A binder for this site on a DUF736 family protein from Stappiaceae had to satisfy several kinds of chemistry at once. One stretch of the target set an arginine, a glutamate and a lysine among small hydroxyl-bearing residues, so opposite charges lay close together. Elsewhere, a tyrosine and a tryptophan offered aromatic surface, while strands presented amide and backbone groups that needed well-aligned hydrogen-bond partners.

Target sequence: MLANILHFENETLIGSKATGTIATLDWDLTIEAEPVTSDNDKAPTHRLYGRSPAGHRIDCGAIWKNTSRETGKPYLSLDIPTRNFKANLGQAAGQDDPAVQAIIPWN

Starting design, a helical minibinder of 68 residues: SSEELFTFEEMVSLLQRFAAAGVMDRKKARDFAGEVAQGYATGVSPEDRRKYNRRIRKYLRKYRALQS

Structure prediction before any mutation:
């Protein structure tokens, strides 16, 4: 499994489960993204879950739908607040499958 | 100038540099980087690629002026 990649179950992304890993110089985290169904446009698209050292599944963050203020174009972002980690999702290097999304840190 | 178009990776890297240098508003740079990233994942039209490059070159000129 390549680091800083999310593998969505299908190309739609929103409504699709995903799994992946985040790796930094200081820490690694294997994550699962579970889709959220909500009529609220401000709700996250997914909740993120990691594992504690003892193996407990822990809600650690979310994926969000954003709209560029200047252009109105959508994009997805990811955050893990307890790690002060923020990222955008997008094109993965060497991949042309939309279900494979790179986690591109944004700090 | 206008000879070559930046790659996706180059555009994202430049946007991070523009934001860090204060040449481009940090929120604006993140929004644009997200738009570029998502556009390339789903396919980008030649027209959109040229528009992205024009925006990047606008800030690149400001950025290079600071480096001199």
């Amino acid at each position: 499994m390549l680091a800083n990649i999310l593998h969505f179950e299908n190309e739609t992304l929103i409504g699709s489960k995903a799994t992946g890993t985040i790796a930094t110089l200081d820490w690694d985290l294997t994550i699962e993204a579970e889709p959220v169904t909500s009529d609220n446009d401000k709700a996250p698209t997914h909740r993120l879950y990691g594992r504690s050292p003892a193996g407990h599944r822990i809600d650690c963050g979310a994926i969000w739908k954003n709209t560029s203020r200047e252009t109105g174009k959508p994009y997805l972002s990811l955050d893990i607040p307890t790690r002060n980690f923020k990222a955008n999702l997008g094109q993965a290097a060497g991949q042309d499958d939309p279900a494979v999304q790179a986690i591109i840190p944004w700090n | 100038s206008s000879e070559e178009l930046f790659t996706f990776e180059e555009m994202v890297s430049l946007l991070q540099r523009f934001a860090a240098a204060g040449v481009m508003d940090r929120k604006k740079a993140r929004d644009f980087a997200g738009e570029v990233a998502q556009g390339y994942a789903t396919g980008v039209s030649p027209e959109d690629r040229r528009k992205y490059n024009r925006r990047i070159r606008k800030y690149l000129r400001k950025y290079r002026a600071l480096q001199s």

All structures and binding effects described here were computed, and experiments would be needed to confirm them. In the starting model, binder helix 2 supplied most of the interface, while helix 1 reached target Q91, P105 and W106, and helix 3 reached target E70. A script chose the substitutions, making each mutant from the running best. Below, residues numbered under 60 belong to the binder, and the others to the target.

## Mutant 1: F8Y and G34L

F8Y in helix 1 and G34L in helix 2 were together predicted to destabilize the complex. F8 had rested against target Q91, and G34 had only grazed Y75 and N88. The mutant could not be placed reliably on the target. A leucine may have been too bulky for the glycine's space, but its effect could not be separated from that of the new tyrosine hydroxyl.

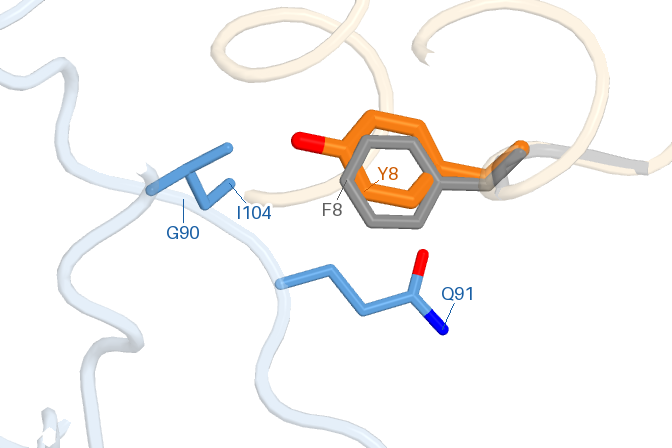
F8Y overlaid on the earlier pose, with the old side chain in gray, the new one in orange, and target G90, Q91 and I104 in blue. The close-ups each come from a single predicted structure, whose polar contacts are dashed; the discussion ignores those that don't recur across predictions.

## Mutant 2: Q16L

With Q16L in helix 1, predicted affinity decreased. Q16 had hydrogen-bonded to the backbone of target P105 and lain against W106. Leucine has no side-chain donor for that bond, a plausible cause, although the mutant's pose was too uncertain to show its contacts.

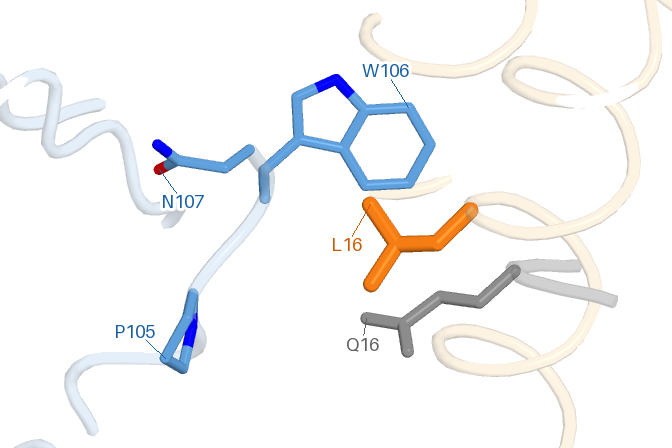
Q16L beside target P105, W106 and N107.

## Mutant 3: K28R

K28R in helix 2 was predicted to stabilize the complex, and this mutant became the running best. Both lysine and arginine lay against target E70 and formed a salt bridge with it, so the contacts did not explain the gain. The broader guanidinium group may simply have met the carboxylate at a better angle.

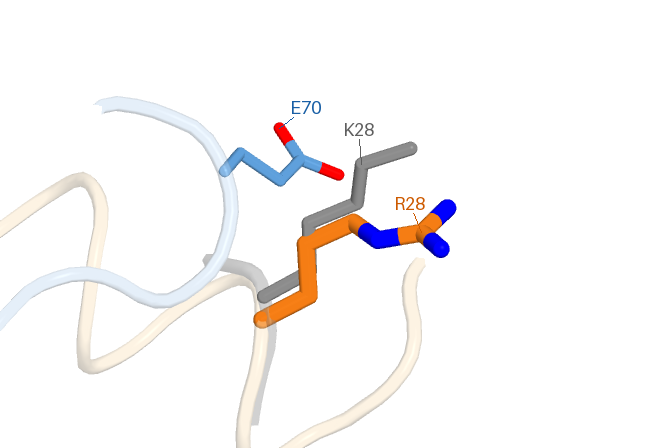
K28R and target E70.

## Mutant 4: Q16K and D31S

Combining Q16K with D31S in helix 2 greatly increased predicted affinity, and both were carried forward. K16 preserved the bond to the target's P105 backbone and the contact with W106. S31 gave up the aspartate's salt bridge to R69 and hydrogen bond to Y75, but kept the bond to the R69 backbone and nestled against S68, R69 and Y75.

Nearby, binder R28 gained packing and a backbone hydrogen bond with target R69, and binder R30 gained a salt bridge to D79. A small, neutral serine may have let the target loop settle against the helix, although this mutant alone could not divide the credit between the substitutions.

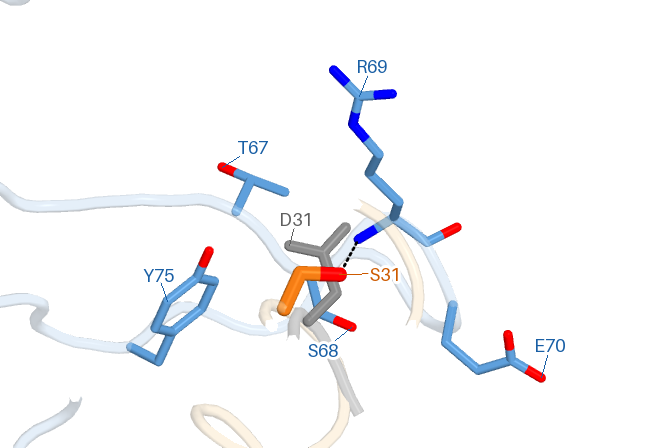
D31S among target S68, R69, E70 and Y75.

## Mutant 5: E35R

The predicted effect of E35R in helix 2 was strongly negative. E35 had hydrogen-bonded to target S68 and T71 while lying against K73. No dependable pose emerged for the mutant. Arginine probably fitted poorly because it replaced a hydrogen-bond acceptor with a longer donor and put a positive charge beside the lysine.

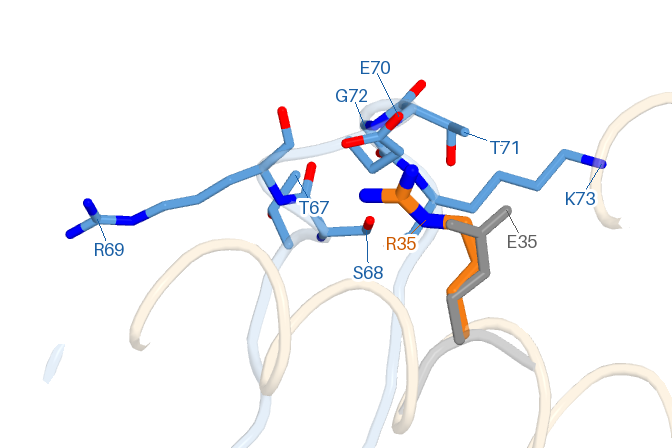
E35R overlaid on the earlier pose, near target S68, T71 and K73.

## Mutant 6: A29L and Q38M

The helix 2 mutant carrying A29L and Q38M was expected to be a much weaker binder. A29 had touched target W106, while Q38 had contacted Y75 and hydrogen-bonded to Q101 and the L89 backbone. The new binding arrangement was uncertain. Crowding by leucine, loss of the glutamine amide, or both could have been responsible.

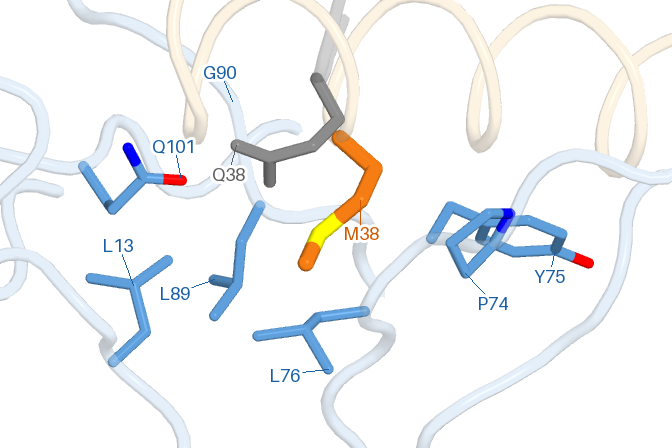
Q38M with target Y75, L89 and Q101.

## Mutant 7: A37G

A37G in helix 2 increased predicted affinity and joined the running best. The main-chain hydrogen bond from this position to the backbone of target Q91 persisted, and the backbone of binder Y40 gained a bond to Q91. Packing was lost between L15 and W106, R30 and K86, and A41 and G90. Glycine usually costs helix stability, but removing the methyl group may have allowed a closer approach to Q91.

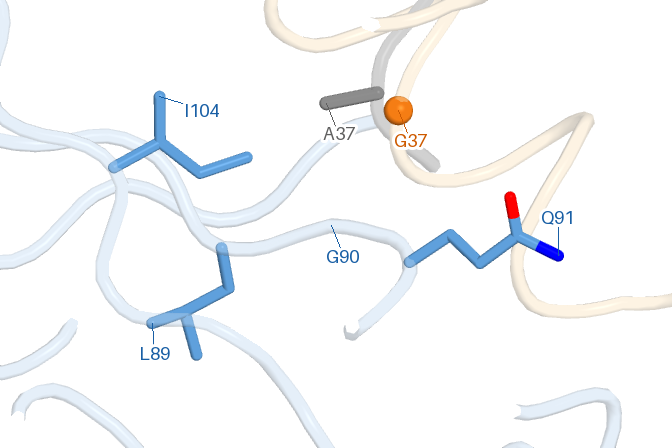
A37G beside target L89, G90, Q91 and I104.

## Mutant 8: A33E

A33E in helix 2 had a negative predicted effect. Glutamate gained a hydrogen bond to target N88 but lost the alanine's contact with W106. Binder K16 and A29 also lost their packing against that tryptophan, and the R30 salt bridge to D79 disappeared. The new polar bond apparently could not repay the disturbance around the indole ring.

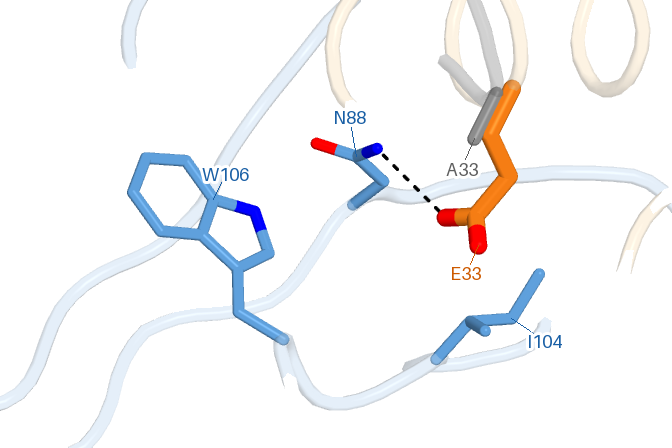
A33E with target N88, I104 and W106.

## Mutant 9: R30Q and T42Q

R30Q and T42Q, both in helix 2, were predicted to stabilize the complex and were retained. Q30 surrendered the arginine's salt bridge to target D79 and its bond to the A87 backbone. It kept the contacts with N88 and W106 and added a hydrogen bond to Y75. Q42 rested against P98, as threonine had.

Binder A41 regained contact with G90, while Q38 lost its contacts with Y75 and L89. A neutral amide spanning Y75 and N88 offered a reasonable explanation, but neither substitution was tested alone.

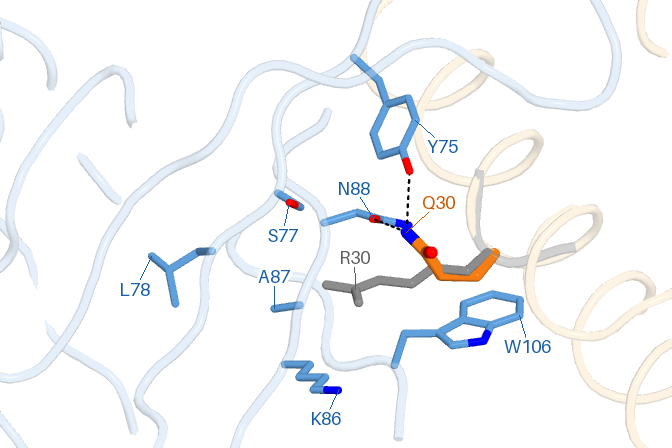
R30Q among target Y75, A87, N88 and W106.

## Mutant 10: Q30R and R55L

When Q30R was paired with R55L in helix 3, predicted affinity decreased sharply. R30 recovered its links to target D79 and A87 at the expense of the bond to Y75. L55 still touched E70 but lacked the arginine's salt bridge and its contact with T71, and binder R28 disengaged from R69. Removing a charge partner of E70 probably contributed, though the reversion may have too.

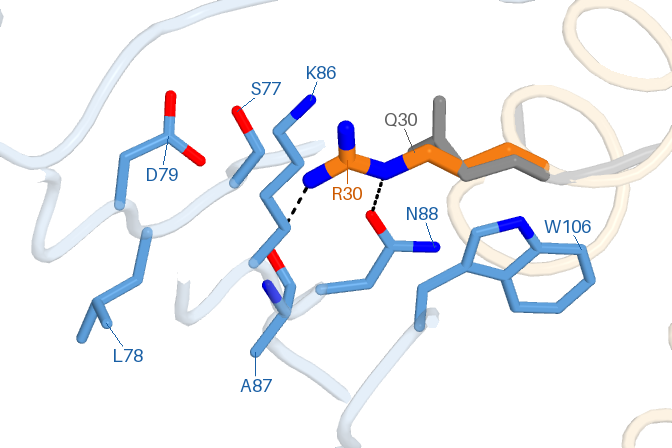
Q30R with target D79, A87, N88 and W106.

## Mutant 11: S31D

Restoring aspartate through S31D gave what was expected to be a weaker binder. D31 regained its salt bridge to target R69 and its hydrogen bond to Y75, yet binder R28 lost its hold on R69 and Q30 lost its bond to Y75. The aspartate seemed to gain contacts at its neighbors' expense. This single reversion supported a contribution from serine in mutant 4, while leaving that of K16 unresolved.

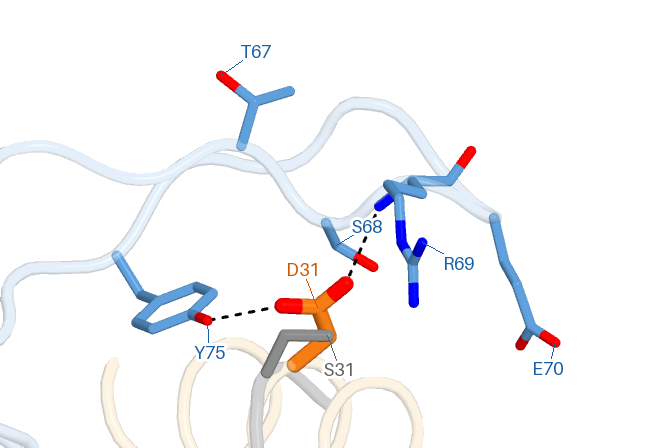
S31D beside target S68, R69 and Y75.

## Mutant 12: F8R

F8R was predicted to destabilize the complex severely. In the running best, the phenyl ring lay against target Q91 and I104. Arginine exchanged that packing for a hydrogen bond to the Q91 backbone. The exchange likely sacrificed nonpolar burial and introduced a charge that was costly to strip of water.

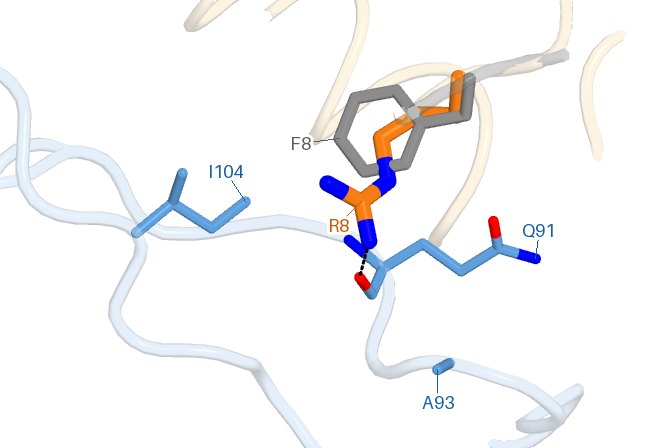
F8R with target Q91, A93 and I104.

## Mutant 13: R55Y

For R55Y, the predicted effect was strongly negative. Tyrosine touched target E70 and hydrogen-bonded to it, but the salt bridge and the T71 contact were gone. Binder K27 and R28 also lost their packing against R69, and R28 was left close to its like charge without the backbone bond. A neutral donor appeared to be a poor replacement for arginine at this loop.

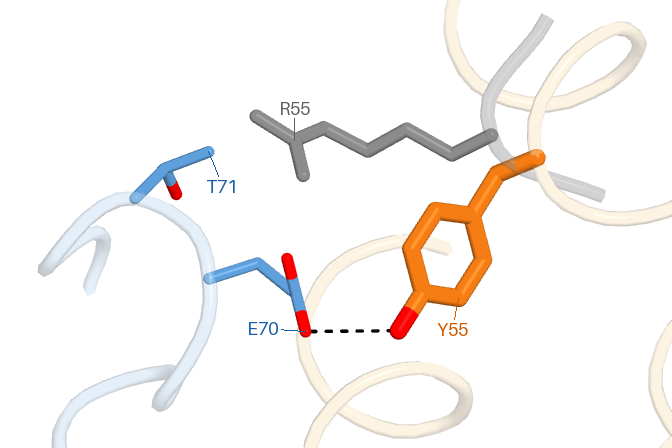
R55Y beside target E70 and T71.

## Mutant 14: L15V and M24N

L15V in helix 1 and M24N in the following loop together caused a large decrease in predicted affinity. Direct contacts explained little: both leucine and valine only brushed target W106, and asparagine lost just a marginal contact with E70. However, the links from binder R28 to R69 and from Q30 to Y75 vanished. One or both substitutions may have disturbed the internal packing that positioned helix 2.

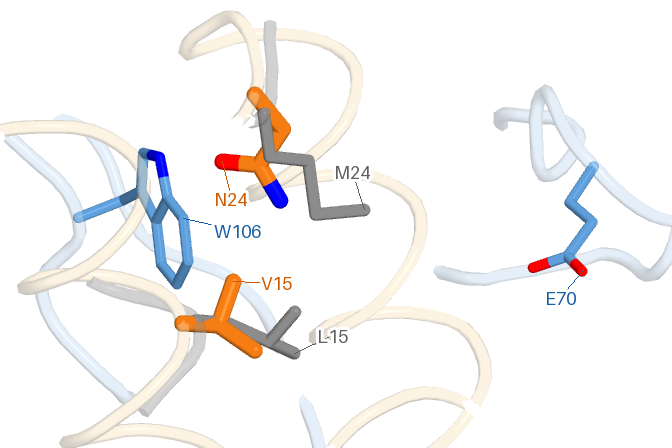
L15V and M24N with target E70 and W106.

## Mutant 15: R28H and A29R

The adjacent substitutions R28H and A29R were expected to yield a far weaker binder. Histidine hydrogen-bonded to target E70 but lost the salt bridge and the contacts with R69. R29 bonded to the W106 backbone in place of the alanine's packing, and binder K16 lost both P105 and W106. Two parts of the interface thus changed at once, and either could have accounted for the loss.

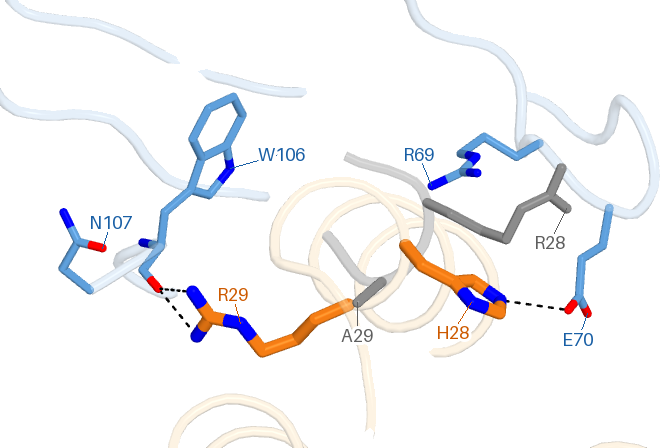
R28H and A29R near target R69, E70, W106 and N107.

## Mutant 16: R28D and Q30R

R28D with Q30R was predicted to destabilize the complex greatly. D28 formed a salt bridge to target R69 but abandoned E70, while R30 again traded the Y75 bond for one to the A87 backbone. Binder F32 lost contact with E70, and R55 with T71. The two charges on the target loop did not seem to be interchangeable partners, although Q30R clouded that inference.

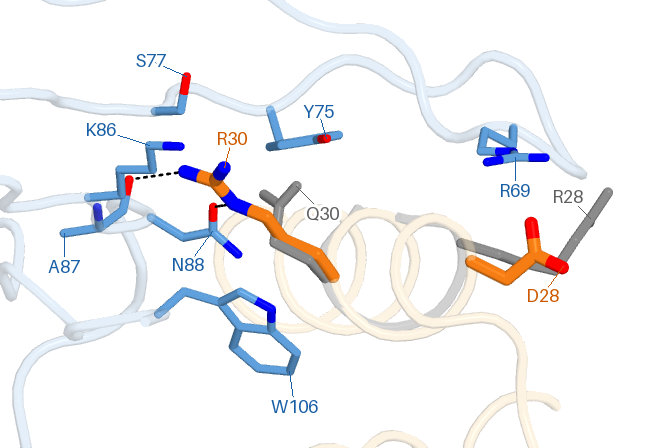
R28D and Q30R with target R69, Y75, A87, N88 and W106.

## Mutant 17: R55Q

With R55Q, predicted affinity fell steeply. The shorter, neutral glutamine scarcely reached target E70, losing both the salt bridge and the packing against T71. The bonds from binder R28 to R69 and from Q30 to Y75 also disappeared. Together with the tyrosine and leucine mutants, this suggested that position 55 needed both reach and positive charge.

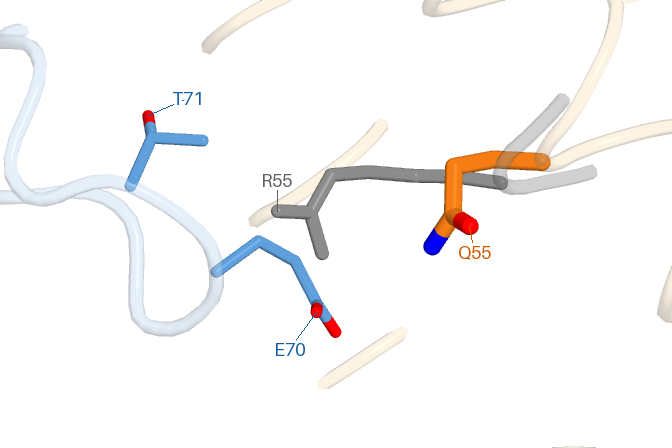
R55Q beside target E70 and T71.

## Mutant 18: L15Y and E35Q

L15Y and E35Q had a strongly negative predicted effect. L15 had made only glancing contact with target W106, whereas E35 had engaged S68, T71 and K73. The mutant had no trustworthy pose. Glutamine may have lacked the charge that suited this polar niche, or tyrosine may have strained the binder's own packing.

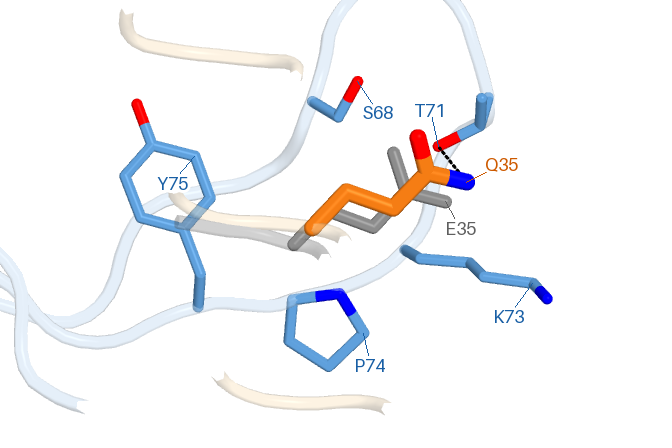
E35Q among target S68, T71, K73 and Y75.

## The resulting design

Mutant 9 was the best design overall and was expected to be a much stronger binder than the starting design. It carried Q16K, K28R, R30Q, D31S, A37G and T42Q.

Final sequence: SSEELFTFEEMVSLLKRFAAAGVMDRKRAQSFAGEVGQGYAQGVSPEDRRKYNRRIRKYLRKYRALQS

Its interface was modelled with confidence. Helix 2 contacted the target from the R69 loop across to Q91 and P98, and binder R28, F32, R55, K58 and Y59 surrounded target E70. One possible repulsion remained, between binder K51 and target K73.

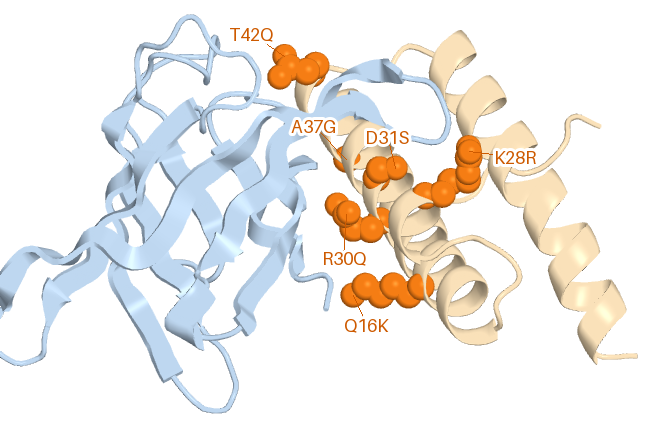
The whole final complex, with the target in pale blue, the binder in pale orange, and side chains that differ from the start as orange spheres.

## What the target asked of a binder

At the charged loop, the predictions favored long, positive side chains facing target E70, specifically arginines at binder positions 28 and 55. They preferred serine to aspartate at 31 and supported keeping glutamate at 35 beside S68, T71 and K73. Around target W106, the favored arrangement had small alanines at 29 and 33 and a hydrogen-bond donor at 16, with glutamine at 30 linking Y75 and N88. Near target Q91, it had phenylalanine at 8, glycine at 37 and a glutamine at 38 reaching Q101. The evidence for positions 29, 30 and 38 came only from paired substitutions.

The predictions argued against removing positive charge near E70, reversing the charge at 35, or placing charged groups at the nonpolar contacts of 8 and 33. Less certainly, they discouraged altering L15 and M24, which hardly touched the target. Several disfavored mutants made a new hydrogen bond or salt bridge, so any added contact had to be weighed against the packing and neighboring bonds that it displaced.